Researcher: The target is a DUF1033 family protein from an unclassified Sporosarcina, possibly a single domain of it: MYEVVYMKADFEPWWMFEEWREYSVTSKTFTDSQSMQEHLQQLIEEMLPQFDYYEHRKGCFHAFWSDSEKHYCEGCEGDSQIYHGIIVLFNDRPNLS

The starting design is an antibody Fv: VH: QVQLVQSGGGVVQPGRSLKLSCLASGYTYVVVHSNWVKQRPGRGLEWIGRIFESKDKTHYNQDFKDRFTISRDKSKNTLYLQMNSLRPEDTAVYYCARENYIGIVDWGQGTLVTVSS VL: DIQMTQSPSTLSASVGDRVTITCKASENINGDVSWYQQKPGKAPKLLIYGDDILYTGVPSRFSGSGSGTDFTLTISSLQPDDFATYYCGQYNSFTATFGQGTKVEVK

Backbone model:
Amino acid sequence: MYEVVYMKADFEPWWMFEEWREYSVTSKTFTDSQSMQEHLQQLIEEMLPQFDYYEHRKGCFHAFWSDSEKHYCEGCEGDSQIYHGIIVLFNDRPNLS
Amino acid sequence: QVQLVQSGGGVVQPGRSLKLSCLASGYTYVVVHSNWVKQRPGRGLEWIGRIFESKDKTHYNQDFKDRFTISRDKSKNTLYLQMNSLRPEDTAVYYCARENYIGIVDWGQGTLVTVSS
Amino acid sequence: DIQMTQSPSTLSASVGDRVTITCKASENINGDVSWYQQKPGKAPKLLIYGDDILYTGVPSRFSGSGSGTDFTLTISSLQPDDFATYYCGQYNSFTATFGQGTKVEVK
Repeated sequence: MYEVVYMKADFEPWWMFEEWREYSVTSKTFTDSQSMQEHLQQLIEEMLPQFDYYEHRKGCFHAFWSDSEKHYCEGCEGDSQIYHGIIVLFNDRPNLS
Repeated sequence: QVQLVQSGGGVVQPGRSLKLSCLASGYTYVVVHSNWVKQRPGRGLEWIGRIFESKDKTHYNQDFKDRFTISRDKSKNTLYLQMNSLRPEDTAVYYCARENYIGIVDWGQGTLVTVSS
Repeated sequence: DIQMTQSPSTLSASVGDRVTITCKASENINGDVSWYQQKPGKAPKLLIYGDDILYTGVPSRFSGSGSGTDFTLTISSLQPDDFATYYCGQYNSFTATFGQGTKVEVK
């Protein structure tokens, strides 16, 4: 069971902090790798032109951001960088291959 | 099948300029960055810089930033490296390399540039 | 800028040997090291990405490991086709850096 999670948080998706699922905006599940890969490719294609920066890790973590998108954090003494993340999972673990 | 076909090399005198080309064909994946890499004879790989293709935003190794410029023509699917004020130490093979969401996956065949008097 | 330091620079080995090449990053890079093989007169080709993920078509005798700043490429049983120069590399949204290379040559 593959899952492609789109999330929005003030940290990059590859940290996978314990509460990371709370930042999930949407997700979609797939029973086969090909359908998952087609969806992932389409999502990346849609997101690349929307943001100034892109970074990826281990083939399953993706982060998109722009310097202009920040969130005021009262407890953080200022603005926090907002990251739009994609995590690809297989059986609830990062899809590392 | 993806192919990166390079051209534009040759022998030039110091102080002159060259523009290298890298034509992509058989394009089947989302390209994130297009990179240029230098390799002097008998030496290692040295990253020159890249272009973030969706925004045409460039980043450079500081050693090349003032003399080399990366650009592309989207309509021709061609990446360029403009090299100015060439020096003998710029004698090298130059590779273009394409990066998708897992990393740099395809390399051109390399273009030899020789800078000598 | 992140620096990548490979060791050794040159390694002499025989067919069947276990070969280990190391790469040290100047700072924590969150596990996104790639490994490349290059033969004379040819372009590099990708072997390993994401520290330990085998690229399509790469023989299973190649493996990657490491985390943080220290990364390793291992060839479990060296074959004649494996005499080549190997590079580690990292890249992020701004820059990319290669190690200086390790030449694996016949003992």

How does it sit on the target?

Modeller: All the structures and binding effects here are computed predictions, with no laboratory measurement behind them. Numbering runs sequentially along each chain.

The heavy chain covers a target helix and the strand after it. Heavy Val30, Val32, Phe52 and Tyr101 lie across a patch that includes target Ile44, Glu45, Leu48, Tyr53 and Tyr54, while heavy Lys55 forms a salt bridge with target Asp52. The light chain reaches target Trp14, Trp15, Arg57 and Lys58.

Researcher: What happens with valine in place of heavy Tyr101 and glutamate in place of heavy Gly103?

Modeller: Predicted affinity is about unchanged, so the starting design remains the working design. Valine gives up tyrosine's hydrogen bond to target Gln37 and its contact with Leu40, keeps Ile44 and His62, and adds Tyr54. The glutamate only grazes target His56. New hydrogen bonds to that histidine from heavy Glu99 and the heavy Ile102 backbone may offset the losses.

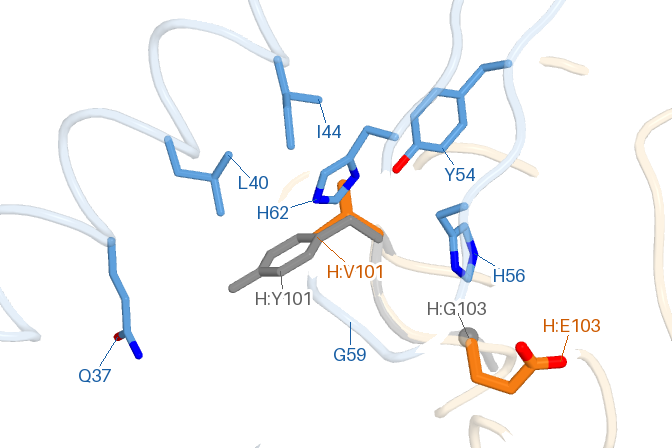
Valine in place of heavy Tyr101 and glutamate in place of heavy Gly103, with old side chains gray, new ones orange, and target residues including Ile44 and His56 blue. These views use one predicted model apiece and draw its polar contacts as dashes; only those that persist from model to model count as bonds in the text.

Researcher: And valine in place of heavy Ile102, with arginine in place of light Ala96?

Modeller: The mutant scores about level and is not kept. Neither position engages the target much, before or after. Elsewhere one salt bridge is traded for another: heavy Arg50 pairs with target Glu55, while light Asp51 lets go of target Lys58.

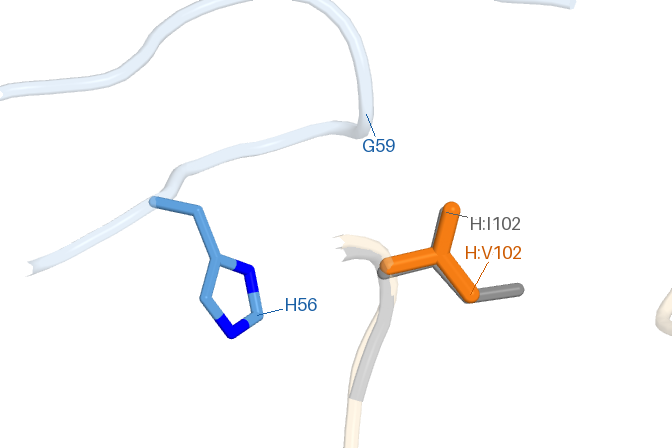
Valine in place of heavy Ile102, near target His56 and Gly59.

Researcher: What about threonine in place of heavy Glu99 and arginine in place of light Ile29?

Modeller: That comes out behind in the prediction. The original residues only brush target His56 and Arg57, respectively, and the mutant cannot be placed reliably, so contacts do not explain the result.

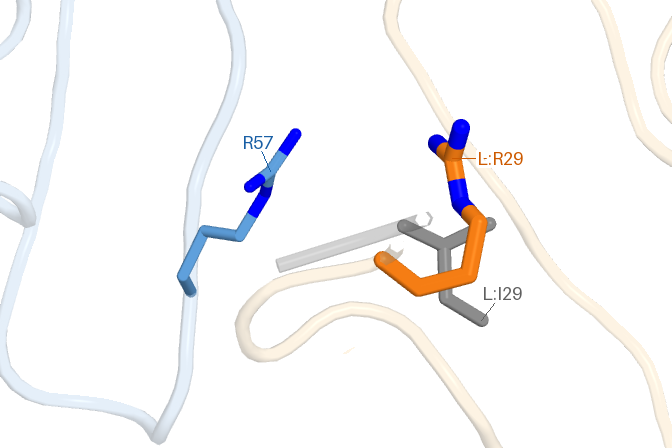
Arginine in place of light Ile29, near target Arg57.

Researcher: Leucine in place of light Ile53, with arginine in place of light Phe94?

Modeller: The prediction hardly moves, and the working design stands. Leucine stays against target Lys58 but leaves Leu96, and arginine keeps little of phenylalanine's contact with target Tyr53. Those contacts seem dispensable in this setting.

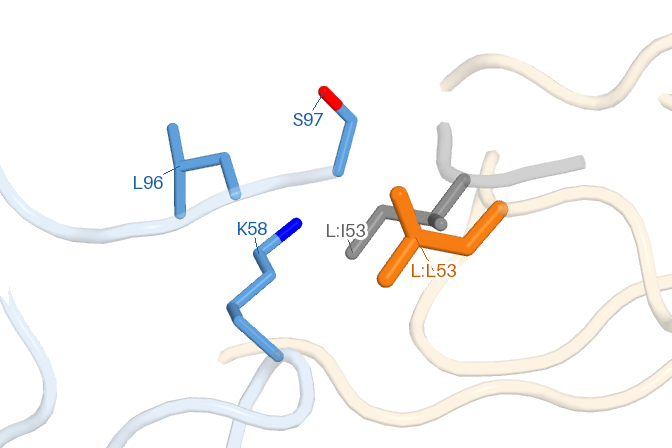
Leucine in place of light Ile53, near target Lys58 and Leu96.

Researcher: How about isoleucine in place of heavy Tyr101 and threonine in place of light Asn92?

Modeller: This mutant is predicted to bind more tightly and becomes the working design. Isoleucine drops target Gln37 and Leu40 but keeps Ile44, His62 and the backbone hydrogen bond to His56. The threonine only skims target Glu55 and Arg57. Elsewhere heavy His33 gains target Tyr54, heavy His59 gains target Tyr53, and heavy Arg50 pairs with target Glu55, though the salt bridge to target Lys58 goes.

A compact hydrophobic residue may let the heavy chain settle against the strand. But the earlier mutant with valine there made no gain, and neither mutation can take sole credit.

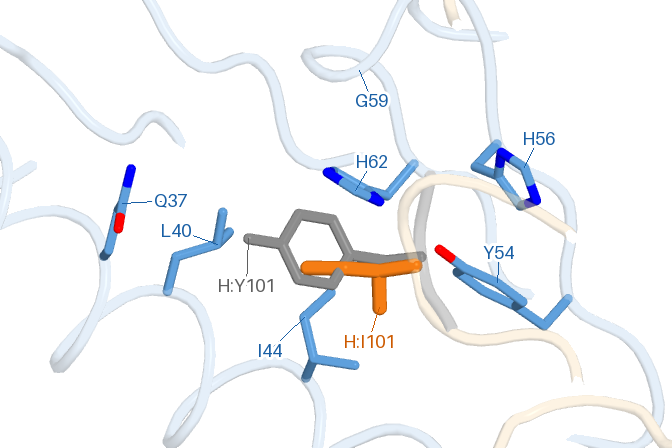
Isoleucine in place of heavy Tyr101, near target Ile44, His56 and His62.

Researcher: What does glutamine in place of heavy Val30 do?

Modeller: Predicted affinity falls. Valine rests against target Glu45, whereas glutamine lies against Leu48, and light Ser93 loses target Trp65. A flexible polar side chain may suit this helix face less than a branched hydrophobic one.

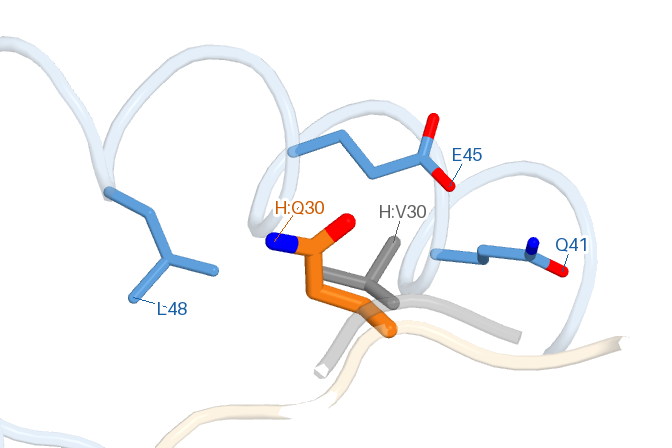
Glutamine in place of heavy Val30, near target Glu45 and Leu48.

Researcher: And isoleucine in place of heavy Val30, with valine in place of heavy Ser54?

Modeller: It is roughly a tie by the score, so neither is kept. Isoleucine adds target Gln41 and Ile44. Valine exchanges serine's hydrogen bond to the target Leu48 backbone for contact with Pro49. The salt bridge to target Lys58 returns as the one to Asp52 breaks, so gains and losses may cancel.

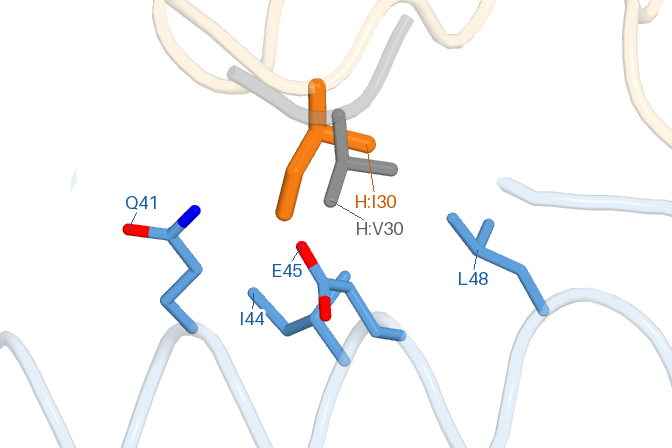
Isoleucine in place of heavy Val30, near target Gln41, Ile44 and Glu45.

Researcher: Leucine in place of heavy Val32, with threonine in place of heavy Lys57?

Modeller: The pair is far inferior by the score. Valine sits against target Leu48 and Tyr54, and lysine against target Asp52 and Tyr53, but the mutant has no trustworthy placement. Crowding by leucine or loss of a positive charge near the aspartate could be responsible.

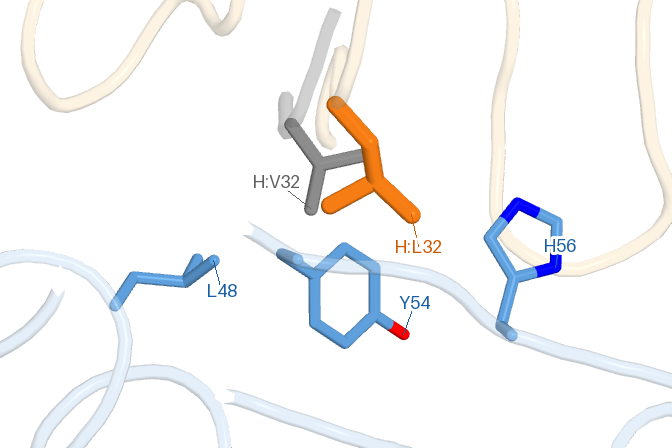
Leucine in place of heavy Val32, near target Leu48 and Tyr54.

Researcher: What about asparagine in place of light Asp32 and methionine in place of light Phe94?

Modeller: Predicted binding stays much the same, and neither carries forward. Asparagine still lies against target Arg57 and methionine against target Tyr53, so each seems an adequate stand-in here.

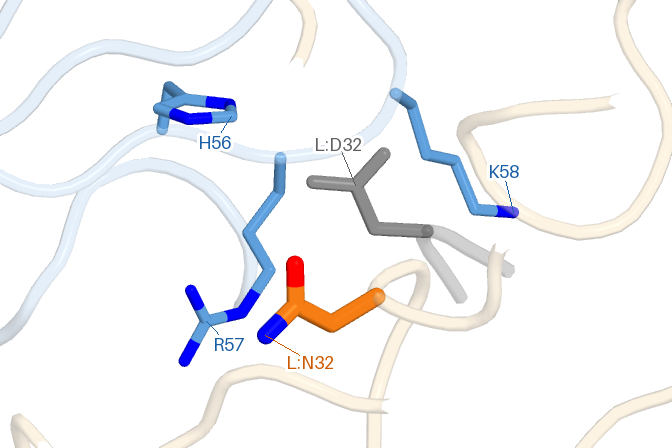
Asparagine in place of light Asp32, near target Arg57 and Lys58.

Researcher: Tyrosine in place of heavy His33, with arginine in place of heavy Phe52?

Modeller: Predicted affinity falls steeply. Histidine touches target Tyr54, and phenylalanine spans target Leu48, Asp52, Tyr53 and Tyr54. Putting a charge on that largely hydrophobic surface is plausibly costly, though the bulkier tyrosine could also interfere. No dependable pose emerges to settle it.

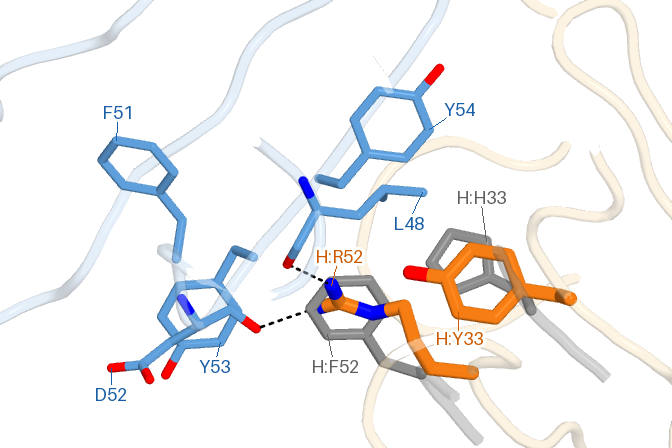
Arginine in place of heavy Phe52 and tyrosine in place of heavy His33, near target Leu48, Tyr53 and Tyr54.

Researcher: And aspartate in place of light Asn30, with threonine in place of light Ser93?

Modeller: This comes out ahead in the prediction, and both join the working design. Asparagine touches target Trp14 and hydrogen-bonds to Lys58, whereas aspartate lies against Trp15. Threonine keeps target Trp65 and adds a hydrogen bond to Arg57, and light Asp51 regains its salt bridge with target Lys58. An acid and a well-placed hydroxyl may both suit this basic stretch, but their effects cannot be separated.

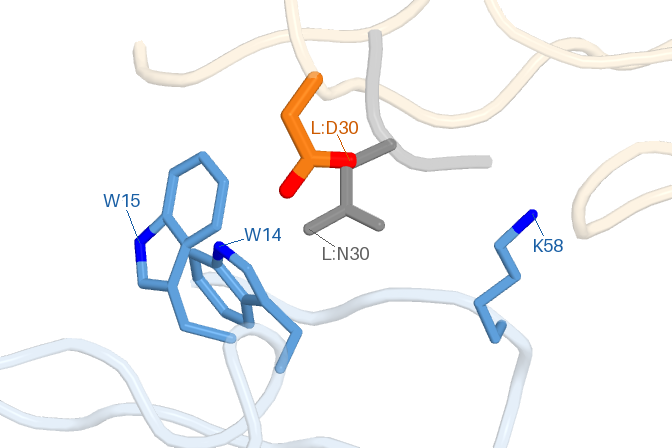
Aspartate in place of light Asn30, near target Trp14, Trp15 and Lys58.

Researcher: What does methionine in place of light Phe94 do by itself?

Modeller: It is predicted to bind more weakly. Methionine keeps target Tyr53 and Trp65 and adds Glu55, but light Thr93 loses target Trp65, and light Asp32 loses its hydrogen bond to the target Lys58 backbone. Earlier paired mutants tolerated losing the ring, so its value probably depends on its neighbours.

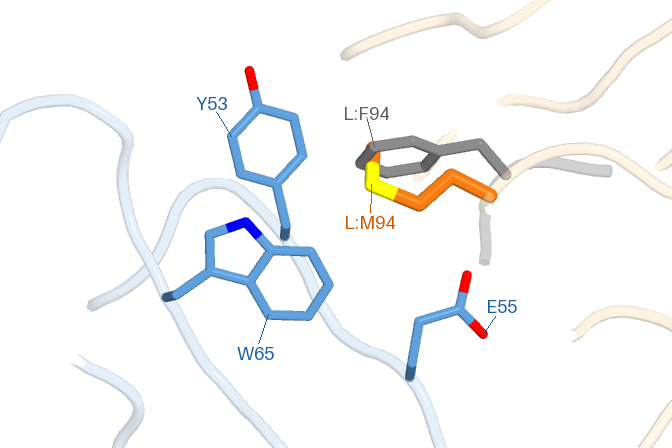
Methionine in place of light Phe94, near target Tyr53, Glu55 and Trp65.

Researcher: Isoleucine in place of heavy Val30, with tyrosine in place of heavy Val32?

Modeller: That mutant lands far behind in the prediction. Isoleucine trades target Gln41 for Leu48, and tyrosine adds target Ile44 to valine's contacts. Meanwhile heavy Ile101 loses target Ile44, heavy His59 loses target Tyr53, and the salt bridge to target Asp52 breaks. Since this isoleucine was tolerated in another pair, I suspect the large ring displaces its neighbours, though it is not tested alone.

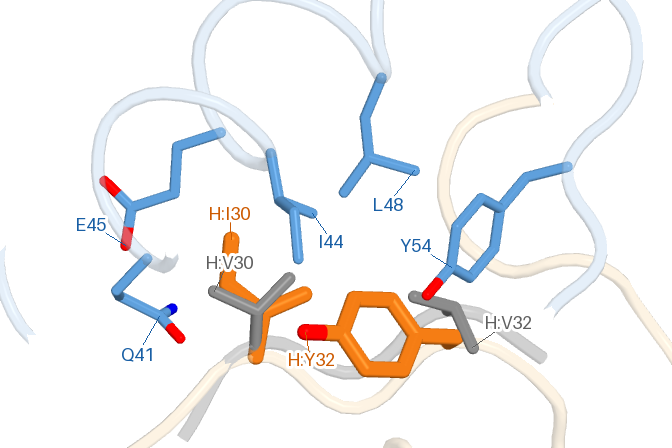
Isoleucine in place of heavy Val30 and tyrosine in place of heavy Val32, near target Ile44, Leu48 and Tyr54.

Researcher: How does glutamate in place of heavy Lys57 fare?

Modeller: It is inferior by the score. Lysine lies along target Asp52 and Tyr53, while glutamate scarcely reaches them, probably because the aspartate repels it. Heavy His33 and His59 also lose their hold on the target's strand tyrosines.

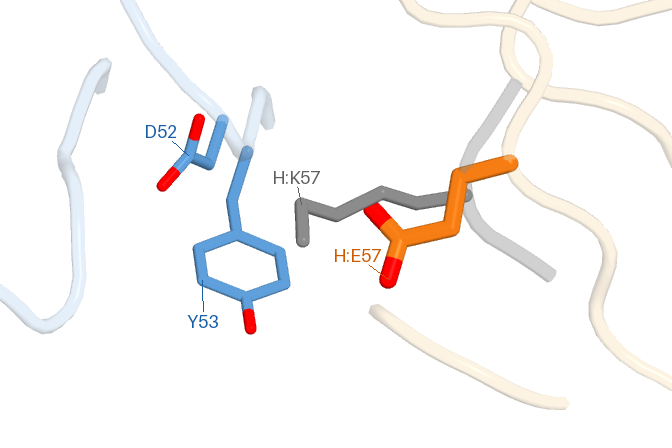
Glutamate in place of heavy Lys57, near target Asp52 and Tyr53.

Researcher: And leucine in place of light Tyr91?

Modeller: The mutant is predicted to bind far more weakly. Tyrosine only brushes target Glu55 and Arg57, and leucine makes no lasting contact. Yet heavy Arg50 loses its salt bridge, and heavy His33 and Lys57 lose strand contacts, even as light Thr93 gains some. The tyrosine may help hold the two chains in position.

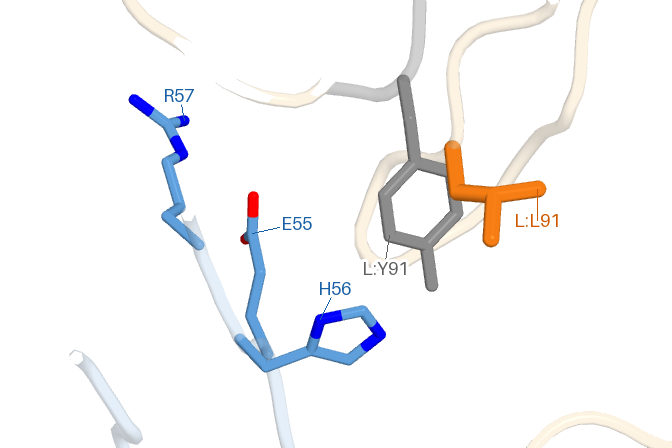
Leucine in place of light Tyr91, near target Glu55, His56 and Arg57.

Researcher: Alanine in place of light Gly31?

Modeller: Predicted affinity holds steady, and glycine stays. Either residue only grazes target Arg57, so the added methyl seems to do little.

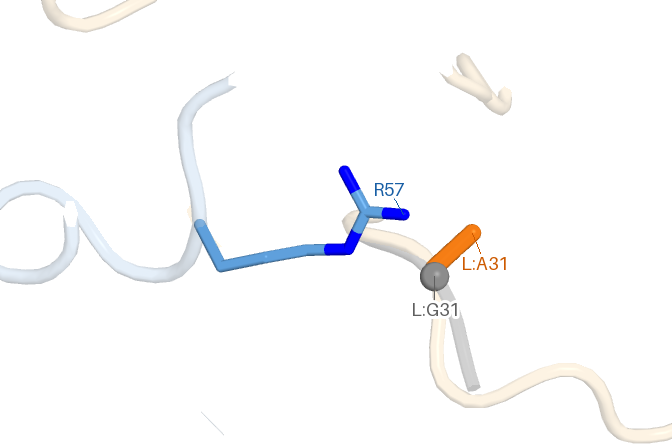
Alanine in place of light Gly31, near target Arg57.

Researcher: What about tyrosine in place of heavy Ser54?

Modeller: Predicted affinity rises, making this the working design. Tyrosine gives up the hydrogen bond to the target Leu48 backbone but covers both Leu48 and Pro49. Heavy Lys55 gains packing against target Asp52, while heavy Val30 leaves target Gln41. Valine reached the same leucine and proline without a gain in its paired mutant, so the ring's broader surface may be what helps.

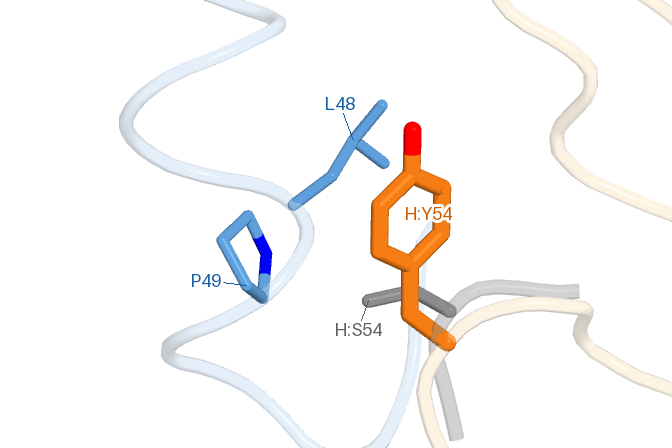
Tyrosine in place of heavy Ser54, near target Leu48 and Pro49.

Researcher: And tryptophan in place of heavy Arg50, with phenylalanine in place of light Tyr91?

Modeller: The pair comes out behind in the prediction. Tryptophan touches target Tyr53 but forfeits the salt bridge to Glu55, and heavy Phe52 loses target Tyr53 and Tyr54. The new phenylalanine lacks even tyrosine's faint contact with target Arg57. The heavy chain's losses are a plausible cause, though the missing hydroxyl may contribute.

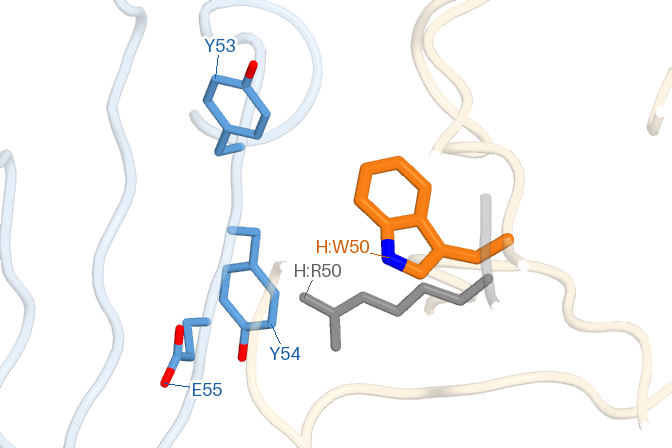
Tryptophan in place of heavy Arg50, near target Tyr53, Tyr54 and Glu55.

Researcher: Which design is best overall?

Modeller: The predictions favor this one: VH: QVQLVQSGGGVVQPGRSLKLSCLASGYTYVVVHSNWVKQRPGRGLEWIGRIFEYKDKTHYNQDFKDRFTISRDKSKNTLYLQMNSLRPEDTAVYYCARENIIGIVDWGQGTLVTVSS VL: DIQMTQSPSTLSASVGDRVTITCKASENIDGDVSWYQQKPGKAPKLLIYGDDILYTGVPSRFSGSGSGTDFTLTISSLQPDDFATYYCGQYTTFTATFGQGTKVEVK

It carries tyrosine in place of heavy Ser54, isoleucine in place of heavy Tyr101, aspartate in place of light Asn30, and threonine in place of both light Asn92 and Ser93. It is far superior to the start by the score, and its interface is modelled with moderate confidence.

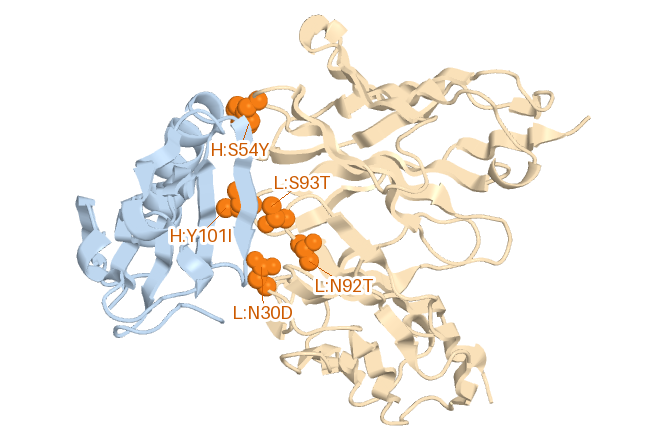
The final complex, with the target pale blue, the binder pale orange, and side chains that differ from the start as orange spheres.

Researcher: So what does this target want from a binder?

Modeller: The predictions favor hydrophobic cover over target Ile44, Leu48, Pro49 and Tyr54, using compact side chains at heavy 32 and 101 and aromatic rings at heavy 52 and 54. They also favor matched charges: heavy Arg50, Lys55 and Lys57 facing target Glu55 and Asp52, and light Asp30 and Asp51 facing target Arg57 and Lys58. Light Thr93 adds a hydrogen bond to target Arg57, light Phe94 covers target Tyr53 and Trp65, and light Tyr91 appears to support the arrangement despite little direct contact.

They disfavor glutamine at heavy 30, an acid at heavy 57, leucine at light 91 and, in the later setting, methionine at light 94. Less certainly, because the evidence comes from paired mutations, they argue against enlarging heavy Val32, putting a charge at heavy 52, or giving up the salt bridge from heavy Arg50.